# Substitutions in an antibody Fv against a Nitrososphaerota solute-binding protein

The target was a solute-binding protein family 3/N-terminal domain-containing protein from Nitrososphaerota, possibly a single domain of it.

Target sequence: MGIASAAEYIDFFVNLNMGENVPLISFVNNEKMVLKQKLENKNIPKEPLKKGIEILEQLAKEISEMGQDKVIEKYQK

Starting Fv: VH: QVQLVQSGAEVKKPGASVKVSCKASGYPIIYFGIHWVRQAPGQGLEWMGYIFPVDSSTKYNEKFKGKATMTSDTSASTAYMELSSLRSDDTAVYYCARSFLTIPILLYWGQGTTVTVSS VL: DIVMTQSPSTLSASVGDRVTITCKASQSVSTKLAWYQQKPGKAPKLLISDASTLLSGVPSRFSGSGSGTEFTLTISSLQPDDFATYFCQQLYSPPYTFGQGTKLEIK

The two are predicted to dock like this:
């Protein structure tokens, strides 16, 4: 079951009006960095972390290619 | 739309345990923080701690260490909080709420679970 | 632990009034402060994050200000729907403590 977590990040960003304080790419990259740090811990399952990092990398790529506003539009439909 | 649905009210005797569940309907919990907040009757809100289901890491308010145990089951999209050795002053409404990893802001809340401890 | 102290504990006001609730932190929490509204029998509802950022869908009569140790929540023109208890919460460092609450009663 693949529920699109990218939409959840966008929903949170929009509902909190985070754009008044930080760019969307900064939020996405900060969340990704925490997952990467956790991936370096040898005693936890790596697959959920890798999948989360892939989701956030794809979201970051979309932001780079389309811009923040278009990405928000895409995931709010 | 995010919805957190908690288990139903519990009536317990002193010394018992209770396990409250918090289910995220329609999406996984693995990449979020699940926080627990207590509200005793007629009182304010007390932050109890959080769990990050992605690695099961937890942070407890020292006041509730030894009293509360937070766990999660990512396959069921459910977080749990168990309260042990219940006393009458554990009577409260217990809320779960969701944040992200880097931002502990509690945007989405469960409806609350009333736990009543009486002799 | 960072202690959050709200004042007043109870506030009585009329529809149309401008009301202000204060939250003081025992040490600096930067801008890491949230405001919640809670009505009887309901979960708290987030109104403001990061001291002054209004959530989408929250009426513009609500505003927040402050940084460091002193924060205010202001309702510019009180409406009947605003009768509730209000809580601040610091989000600077765990434990993420709440203020004791301010009960806003409509006269």
């Amino acid at each position: 079951m693949g529920i699109a977590s990218a939409a959840e990040y966008i929903d949170f960003f929009v509902n909190l009006n985070m754009g008044e304080n930080v760019p969307l790419i900064s939020f996405v990259n900060n969340e990704k960095m925490v997952l990467k740090q956790k991936l370096e811990n040898k005693n936890i399952p790596k697959e959920p972390l890798k999948k989360g990092i892939e989701i956030l990398e794809q979201l970051a790529k979309e932001i780079s290619e389309m811009g923040q506003d278009k990405v928000i539009e895409k995931y709010q439909k | 739309q995010v919805q957190l649905v908690q288990s139903g009210a519990e009536v317990k005797k002193p010394g018992a345990s209770v396990k409250v569940s918090c289910k995220a309907s329609g999406y996984p919990i693995i990449y979020f923080g699940i926080h627990w907040v207590r509200q005793a009757p007629g009182q304010g809100l007390e932050w109890m701690g959080y769990i990050f289901p992605v690695d099961s890491s937890t942070k407890y308010n020292e006041k509730f260490k030894g009293k509360a145990t937070m766990t999660s089951d990512t396959s069921a999209s459910t977080a749990y909080m168990e309260l042990s050795s219940l006393r009458s002053d554990d009577t409260a409404v217990y809320y779960c709420a969701r944040s992200f990893l880097t931002i502990p802001i509690l945007l989405y809340w469960g409806q609350g679970t009333t736990v009543t401890v009486s002799s | 632990d960072i202690v959050m102290t709200q004042s007043p504990s109870t506030l009585s006001a009329s529809v149309g009034d401008r009301v202000t609730i204060t939250c003081k932190a025992s040490q600096s929490v930067s801008t890491k402060l949230a405001w919640y509204q809670q009505k009887p029998g309901k979960a708290p509802k987030l109104l403001i994050s990061d001291a002054s950022t209004l959530l989408s869908g929250v009426p513009s009569r609500f505003s927040g200000s402050g940084s460091g140790t002193e924060f205010t929540l202001t309702i510019s023109s009180l409406q009947p729907d605003d009768f509730a208890t209000y809580f601040c919460q610091q989000l600077y460092s765990p434990p993420y403590t709440f203020g004791q609450g301010t009960k806003l009663e409509i006269k």

The site was mostly helical. Heavy-chain CDR-H3 covered a hydrophobic patch formed by target F12, L16, M18 and F27, bordered by acidic E8, D11 and E31. CDR-H1 reached target P48 and G52, CDR-H2 faced K38, and light-chain CDR-L2 lay along N15 to N21.

Binder residues are marked HC (heavy chain) or LC (light chain), and unmarked residues belong to the target. Numbering is sequential along each chain. All structures and effects on binding were computed, not measured. Each design was compared with the template, the best design up to that point.

## HC D55L + LC T53N

The predicted binding call for HC D55L + LC T53N was a large loss. In the template, HC D55 formed a salt bridge with K38, while LC T53 rested on N17 and hydrogen-bonded to N21. The variant could not be placed reliably on the target. Removing the charge may have hurt, but the effects of the two substitutions could not be separated. Neither was kept.

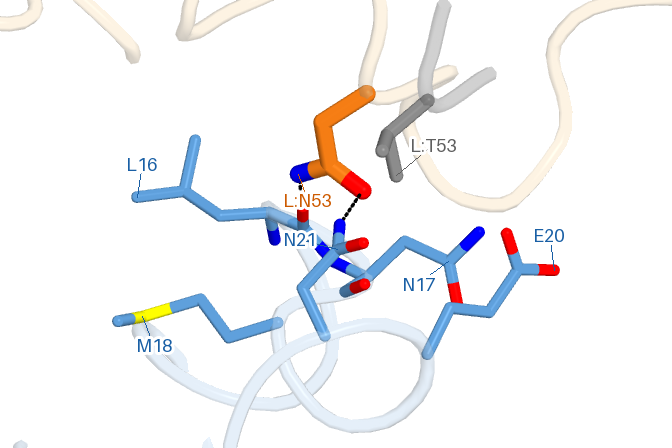
LC T53N near target N17 and N21, with the old side chain gray, the new one orange and target residues blue. These views use one predicted model apiece and draw its polar contacts as dashes; some don't hold up in repeat predictions, and the text doesn't count them.

## HC P28S + HC S57E

With HC P28S + HC S57E, the binder was predicted to grip the target more tightly than the template did. HC P28 had only grazed S5, whereas the serine lay against M1. HC E57 replaced a hydrogen bond to K38 with a salt bridge, plausibly a better match for that lysine, though neither substitution was tested alone.

Elsewhere, HC F32 gained contact with Y9 and LC S56 with the V14 backbone, while HC F100 lost E8 and HC I103 lost F12. This design became the template.

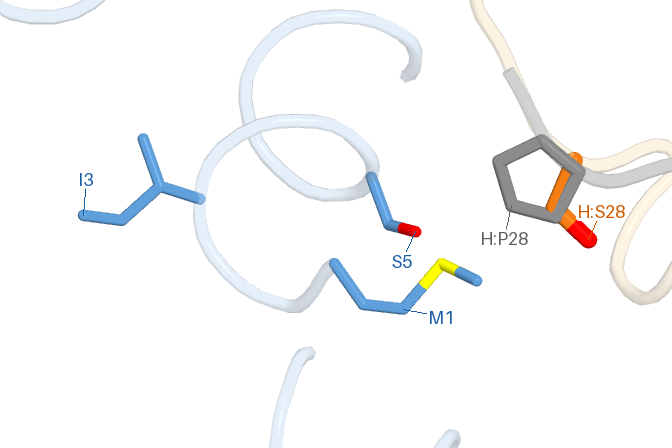
HC P28S with target M1, I3 and S5.

## HC Y31D

The HC Y31D variant's predicted affinity sank far below the template's. The tyrosine had packed against L35 and G52 and hydrogen-bonded to the backbone of P48 and G52. Aspartate held no stable contact, probably because it was too short to span the same gap. The hydrogen bond from HC Y108 to N15 was among the other losses, and the tyrosine stayed.

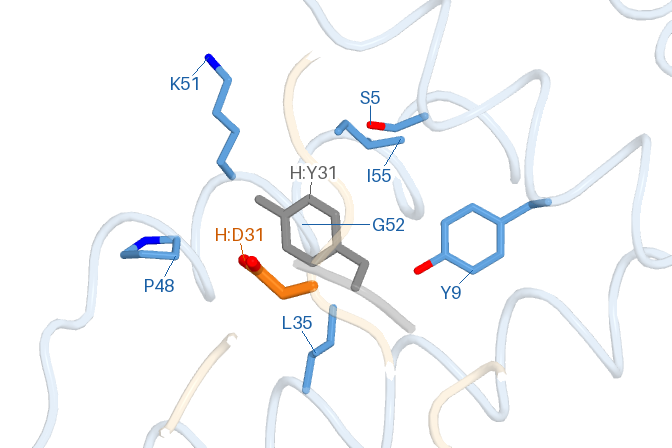
HC Y31D among target Y9, L35, P48 and G52.

## HC V54I

For HC V54I, the computed call was essentially no change in binding. Valine had touched L35, K38, P48 and L49, and isoleucine kept all but L35. This surface appeared to accept either branched hydrophobic side chain, with no reward for the extra carbon. The template was unchanged.

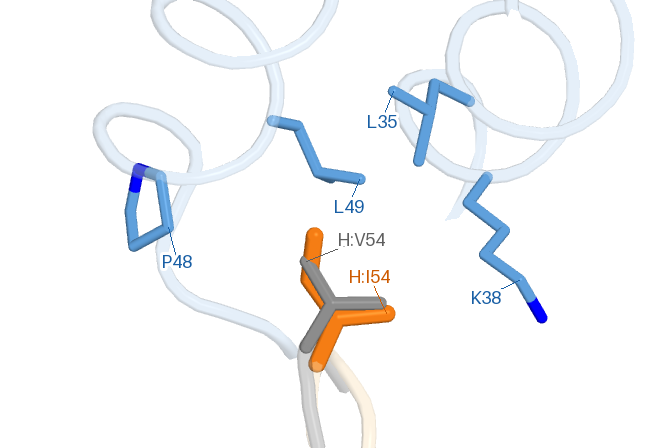
HC V54I beside target L35, K38, P48 and L49.

## LC L55V

Once LC L55V was made, the binder was expected to hold the target more tightly than the template did. Leucine had packed against L16, while the shorter valine only brushed N15, L16 and N17. No new interaction accounted for the gain, although less bulk may have let CDR-L2 sit more comfortably. The substitution was carried forward.

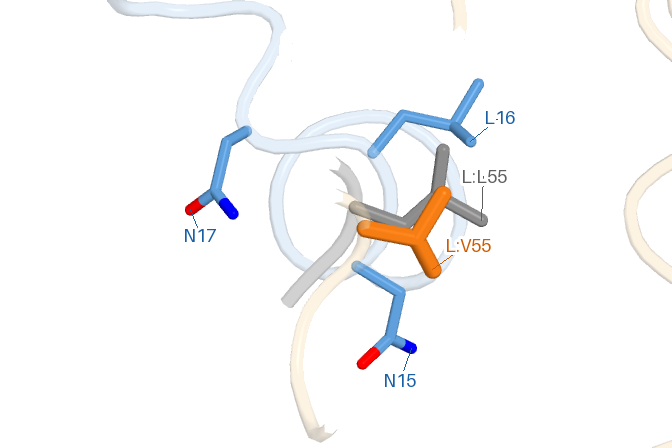
LC L55V alongside target N15, L16 and N17.

## LC D50N

The modelled affinity of LC D50N stayed about level with the template's. Aspartate and asparagine both hydrogen-bonded to N21, suggesting that this neutral partner had no need of a charge opposite it. The aspartate was retained.

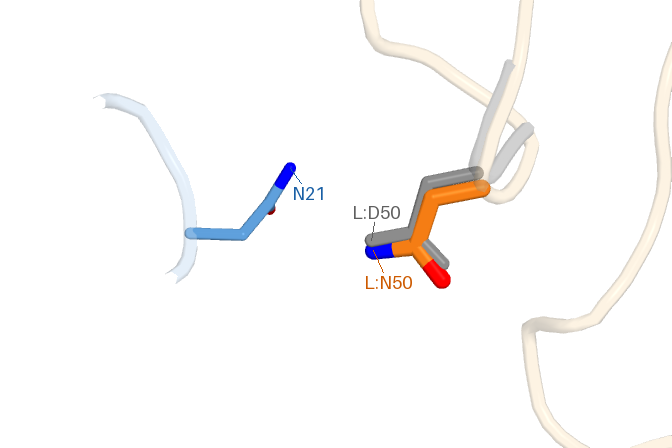
LC D50N with target N21.

## HC F100G

The binding prediction for HC F100G was a gain. The phenylalanine had contacted E8, Y9, F12, F27 and E31 in the template, whereas glycine scarcely reached F12. However, HC Y31 now packed against Y9 and HC F32 against F12.

Removing the ring may have made room for these neighbouring aromatics, or glycine may have relaxed the loop. The gain came even though HC L101 lost its backbone hydrogen bond to E31 and HC T102 its contact with N30. This design became the template.

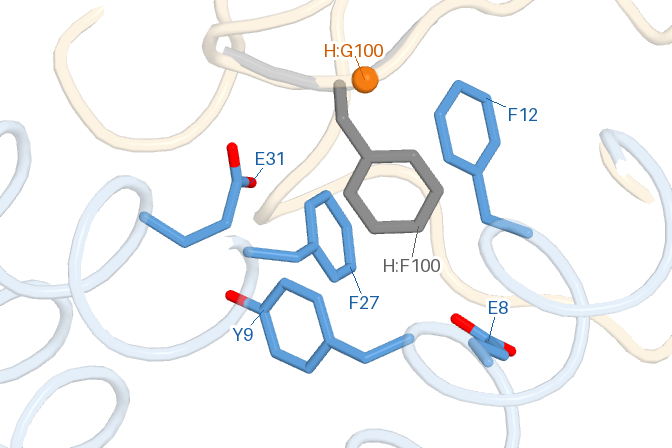
HC F100G amid target E8, Y9, F12, F27 and E31.

## HC F32L + LC S56R

With HC F32L + LC S56R, the modelled grip was about as tight as the template's. HC F32 had lain against E8, Y9 and F12, but leucine found no lasting contact, and HC Y31 lost Y9. LC R56 kept the serine's packing and backbone-to-backbone hydrogen bond with N15 and also reached V14. The substitutions may have offset each other, or each may have mattered little. Neither was adopted.

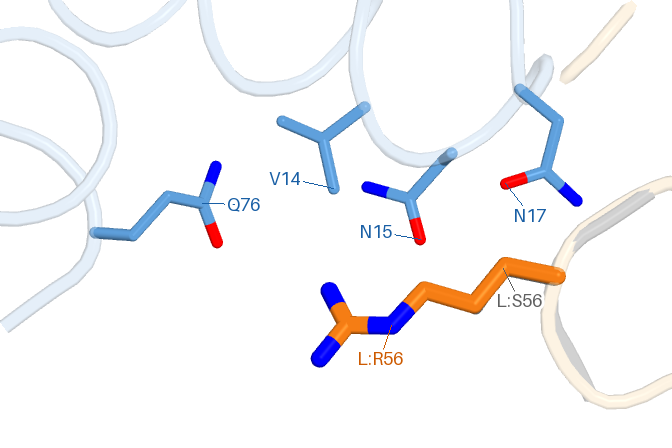
LC S56R near target V14, N15, N17 and Q76.

## HC D55K

The HC D55K variant's computed affinity fell far below the template's. Aspartate had packed against K38 and I44 and formed a salt bridge with K38. No dependable bound structure emerged for the variant, so the explanation was an inference: lysine removed that bridge and set a positive charge opposite another. As with the earlier design containing HC D55L, losing the acid went with a large setback. The aspartate stayed.

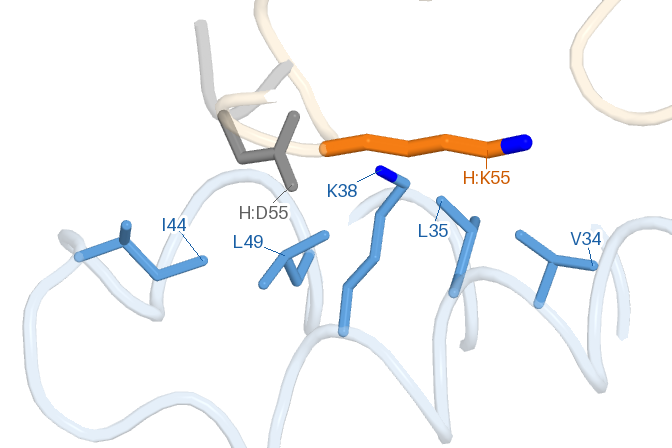
HC D55K laid onto the earlier design's pose, near target V34, K38 and I44.

## HC I30W + HC D55Y

The predicted call for HC I30W + HC D55Y was a large loss of binding. Tryptophan packed against P48, which isoleucine had only skimmed. Tyrosine lay on V34 and K38 but could not replace the aspartate's salt bridge. HC E57 also lost its bridge to K38, HC V54 its packing there, and HC F32 its contact with F12.

Disruption around K38 fitted the other HC D55 variants, though the tryptophan could have contributed. Both substitutions were dropped.

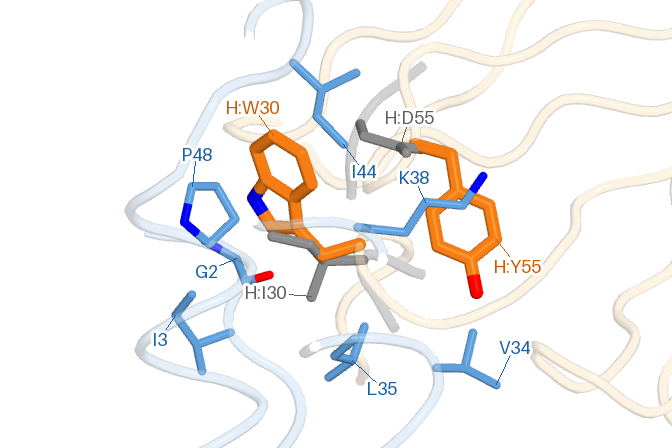
HC I30W + HC D55Y with target V34, K38, I44 and P48.

## LC S49G

After LC S49G, the binder was expected to hold on about as firmly as the template. This framework serine had only grazed L16, and glycine made no consistent contact, so there was apparently little to lose. The template stood.

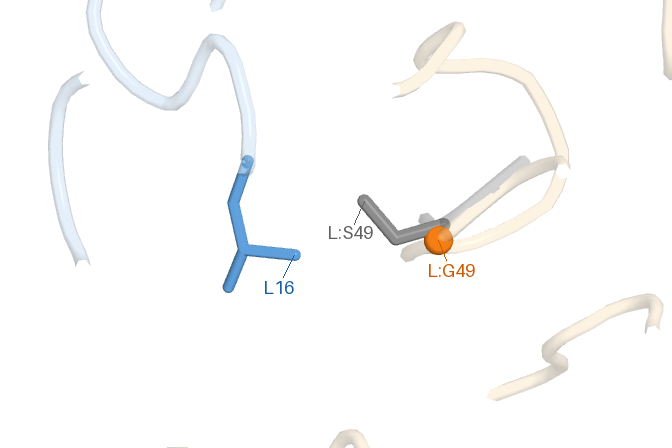
LC S49G beside target L16.

## LC S49N

The predicted affinity of LC S49N remained close to the template's. Unlike the serine, asparagine packed against L16 and hydrogen-bonded to its backbone, but HC I105 lost its own contact with L16. One interaction may simply have replaced another, and the serine was kept.

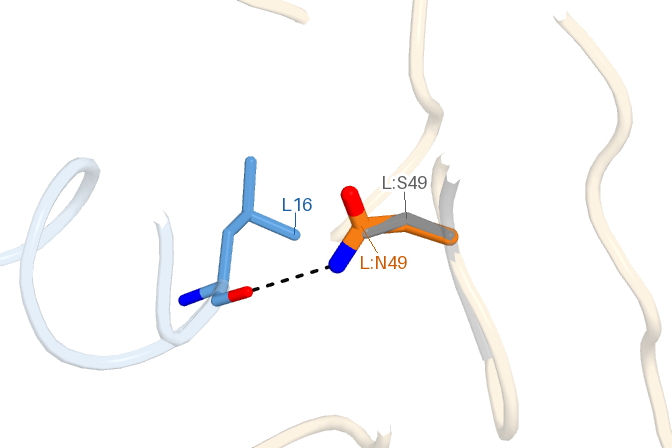
LC S49N beside target L16.

## HC G26N + HC I103L

The computed binding call for HC G26N + HC I103L was no appreciable change. HC G26 had been marginally in touch with E8, and asparagine found no regular partner. HC L103 kept the isoleucine's contacts with F12 and M18 but not F27, suggesting some tolerance for side-chain shape on this hydrophobic patch. Neither substitution was carried forward.

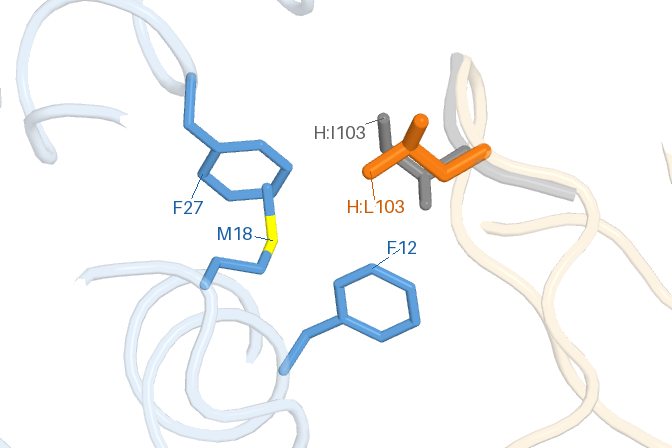
HC I103L with target F12, M18 and F27.

## HC Y31K

With HC Y31K, the binder was predicted to grip far more loosely than the template. Here the tyrosine had packed against S5, Y9 and G52 while hydrogen-bonding to the P48 and G52 backbone. Lysine merely brushed Y9 and G52, and HC F32 lost contact with F12. Since both an acid and a base fared badly at this position, the missing ring and hydroxyl were a likelier cause than the sign of the charge. The tyrosine was retained.

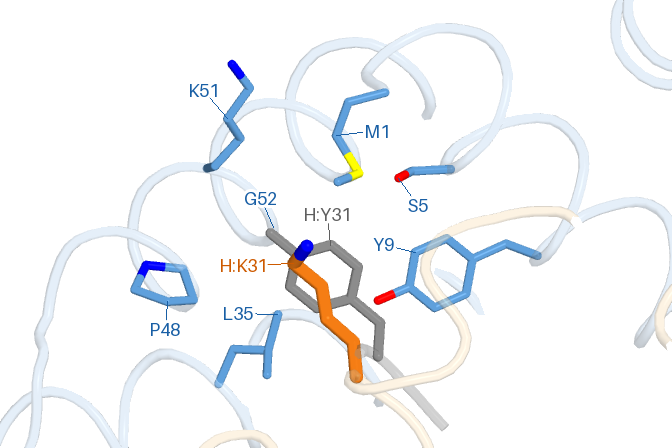
HC Y31K among target S5, Y9, P48 and G52.

## HC S99E

The HC S99E variant's expected affinity dropped far below the template's. Serine had only just reached F12, and the variant gave no reliable bound structure, so contacts did not explain the result. A longer, charged side chain may have crowded CDR-H3 or been poorly accommodated beside the hydrophobic patch. It was not kept.

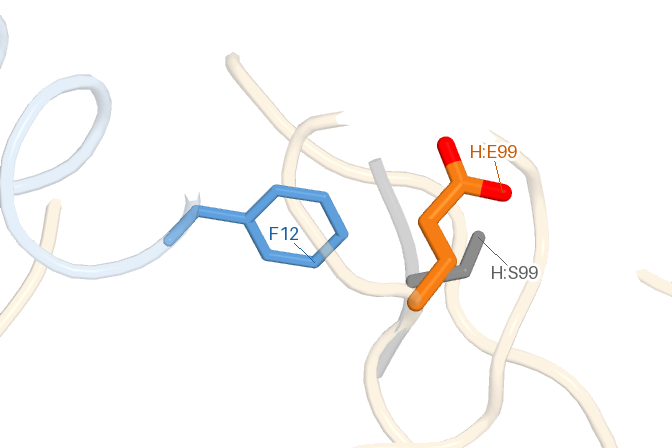
HC S99E laid onto the earlier design's pose, beside target F12.

## HC P28S + HC S57E + HC F100G + LC L55V

The best design overall carried these four substitutions. Its predicted binding was far better than that of the starting Fv, and its interface was modelled with confidence.

Final Fv: VH: QVQLVQSGAEVKKPGASVKVSCKASGYSIIYFGIHWVRQAPGQGLEWMGYIFPVDSETKYNEKFKGKATMTSDTSASTAYMELSSLRSDDTAVYYCARSGLTIPILLYWGQGTTVTVSS VL: DIVMTQSPSTLSASVGDRVTITCKASQSVSTKLAWYQQKPGKAPKLLISDASTLVSGVPSRFSGSGSGTEFTLTISSLQPDDFATYFCQQLYSPPYTFGQGTKLEIK

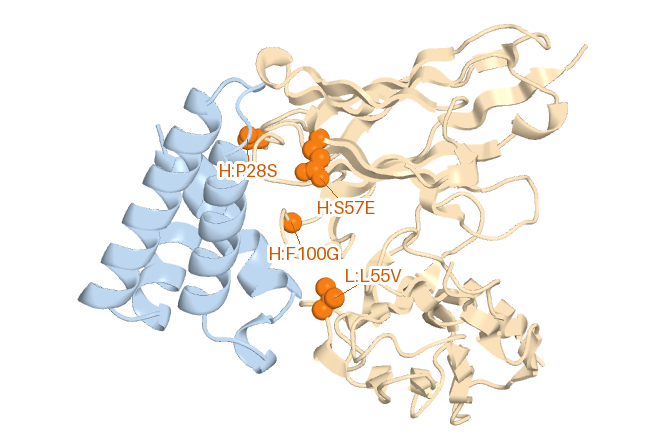
The whole final complex, with the target pale blue, the binder pale orange and side chains that differ from the start as orange spheres.

## What the predictions favoured against this target

The clearest preferences were for tyrosine at HC 31, packing near Y9 and bonding to the P48 and G52 backbone, and for aspartate at HC 55, paired with K38. Another acid at HC 57 also appeared to suit K38, although its gain came together with HC P28S.

The remaining interface matched hydrophobic side chains to hydrophobic surface. HC L101 covered V34 and L35, while HC I103, HC I105 and HC L107 shared the patch around F12 and L16. Hydrogen bonds linked HC T102 to E31, HC Y108 to D11 and N15, and CDR-L2 to N15, N17 and N21. Most of these binder positions were never varied, so their roles rested on the modelled structures.

The predictions favoured less bulk at HC 100 and LC 55, where glycine and valine outranked larger residues that touched more of the target. They were indifferent to the substitutions tried at HC 54, LC 49 and LC 50. They argued against a charged residue at HC 31, glutamate at HC 99, and giving up the acid at HC 55, even in exchange for new packing.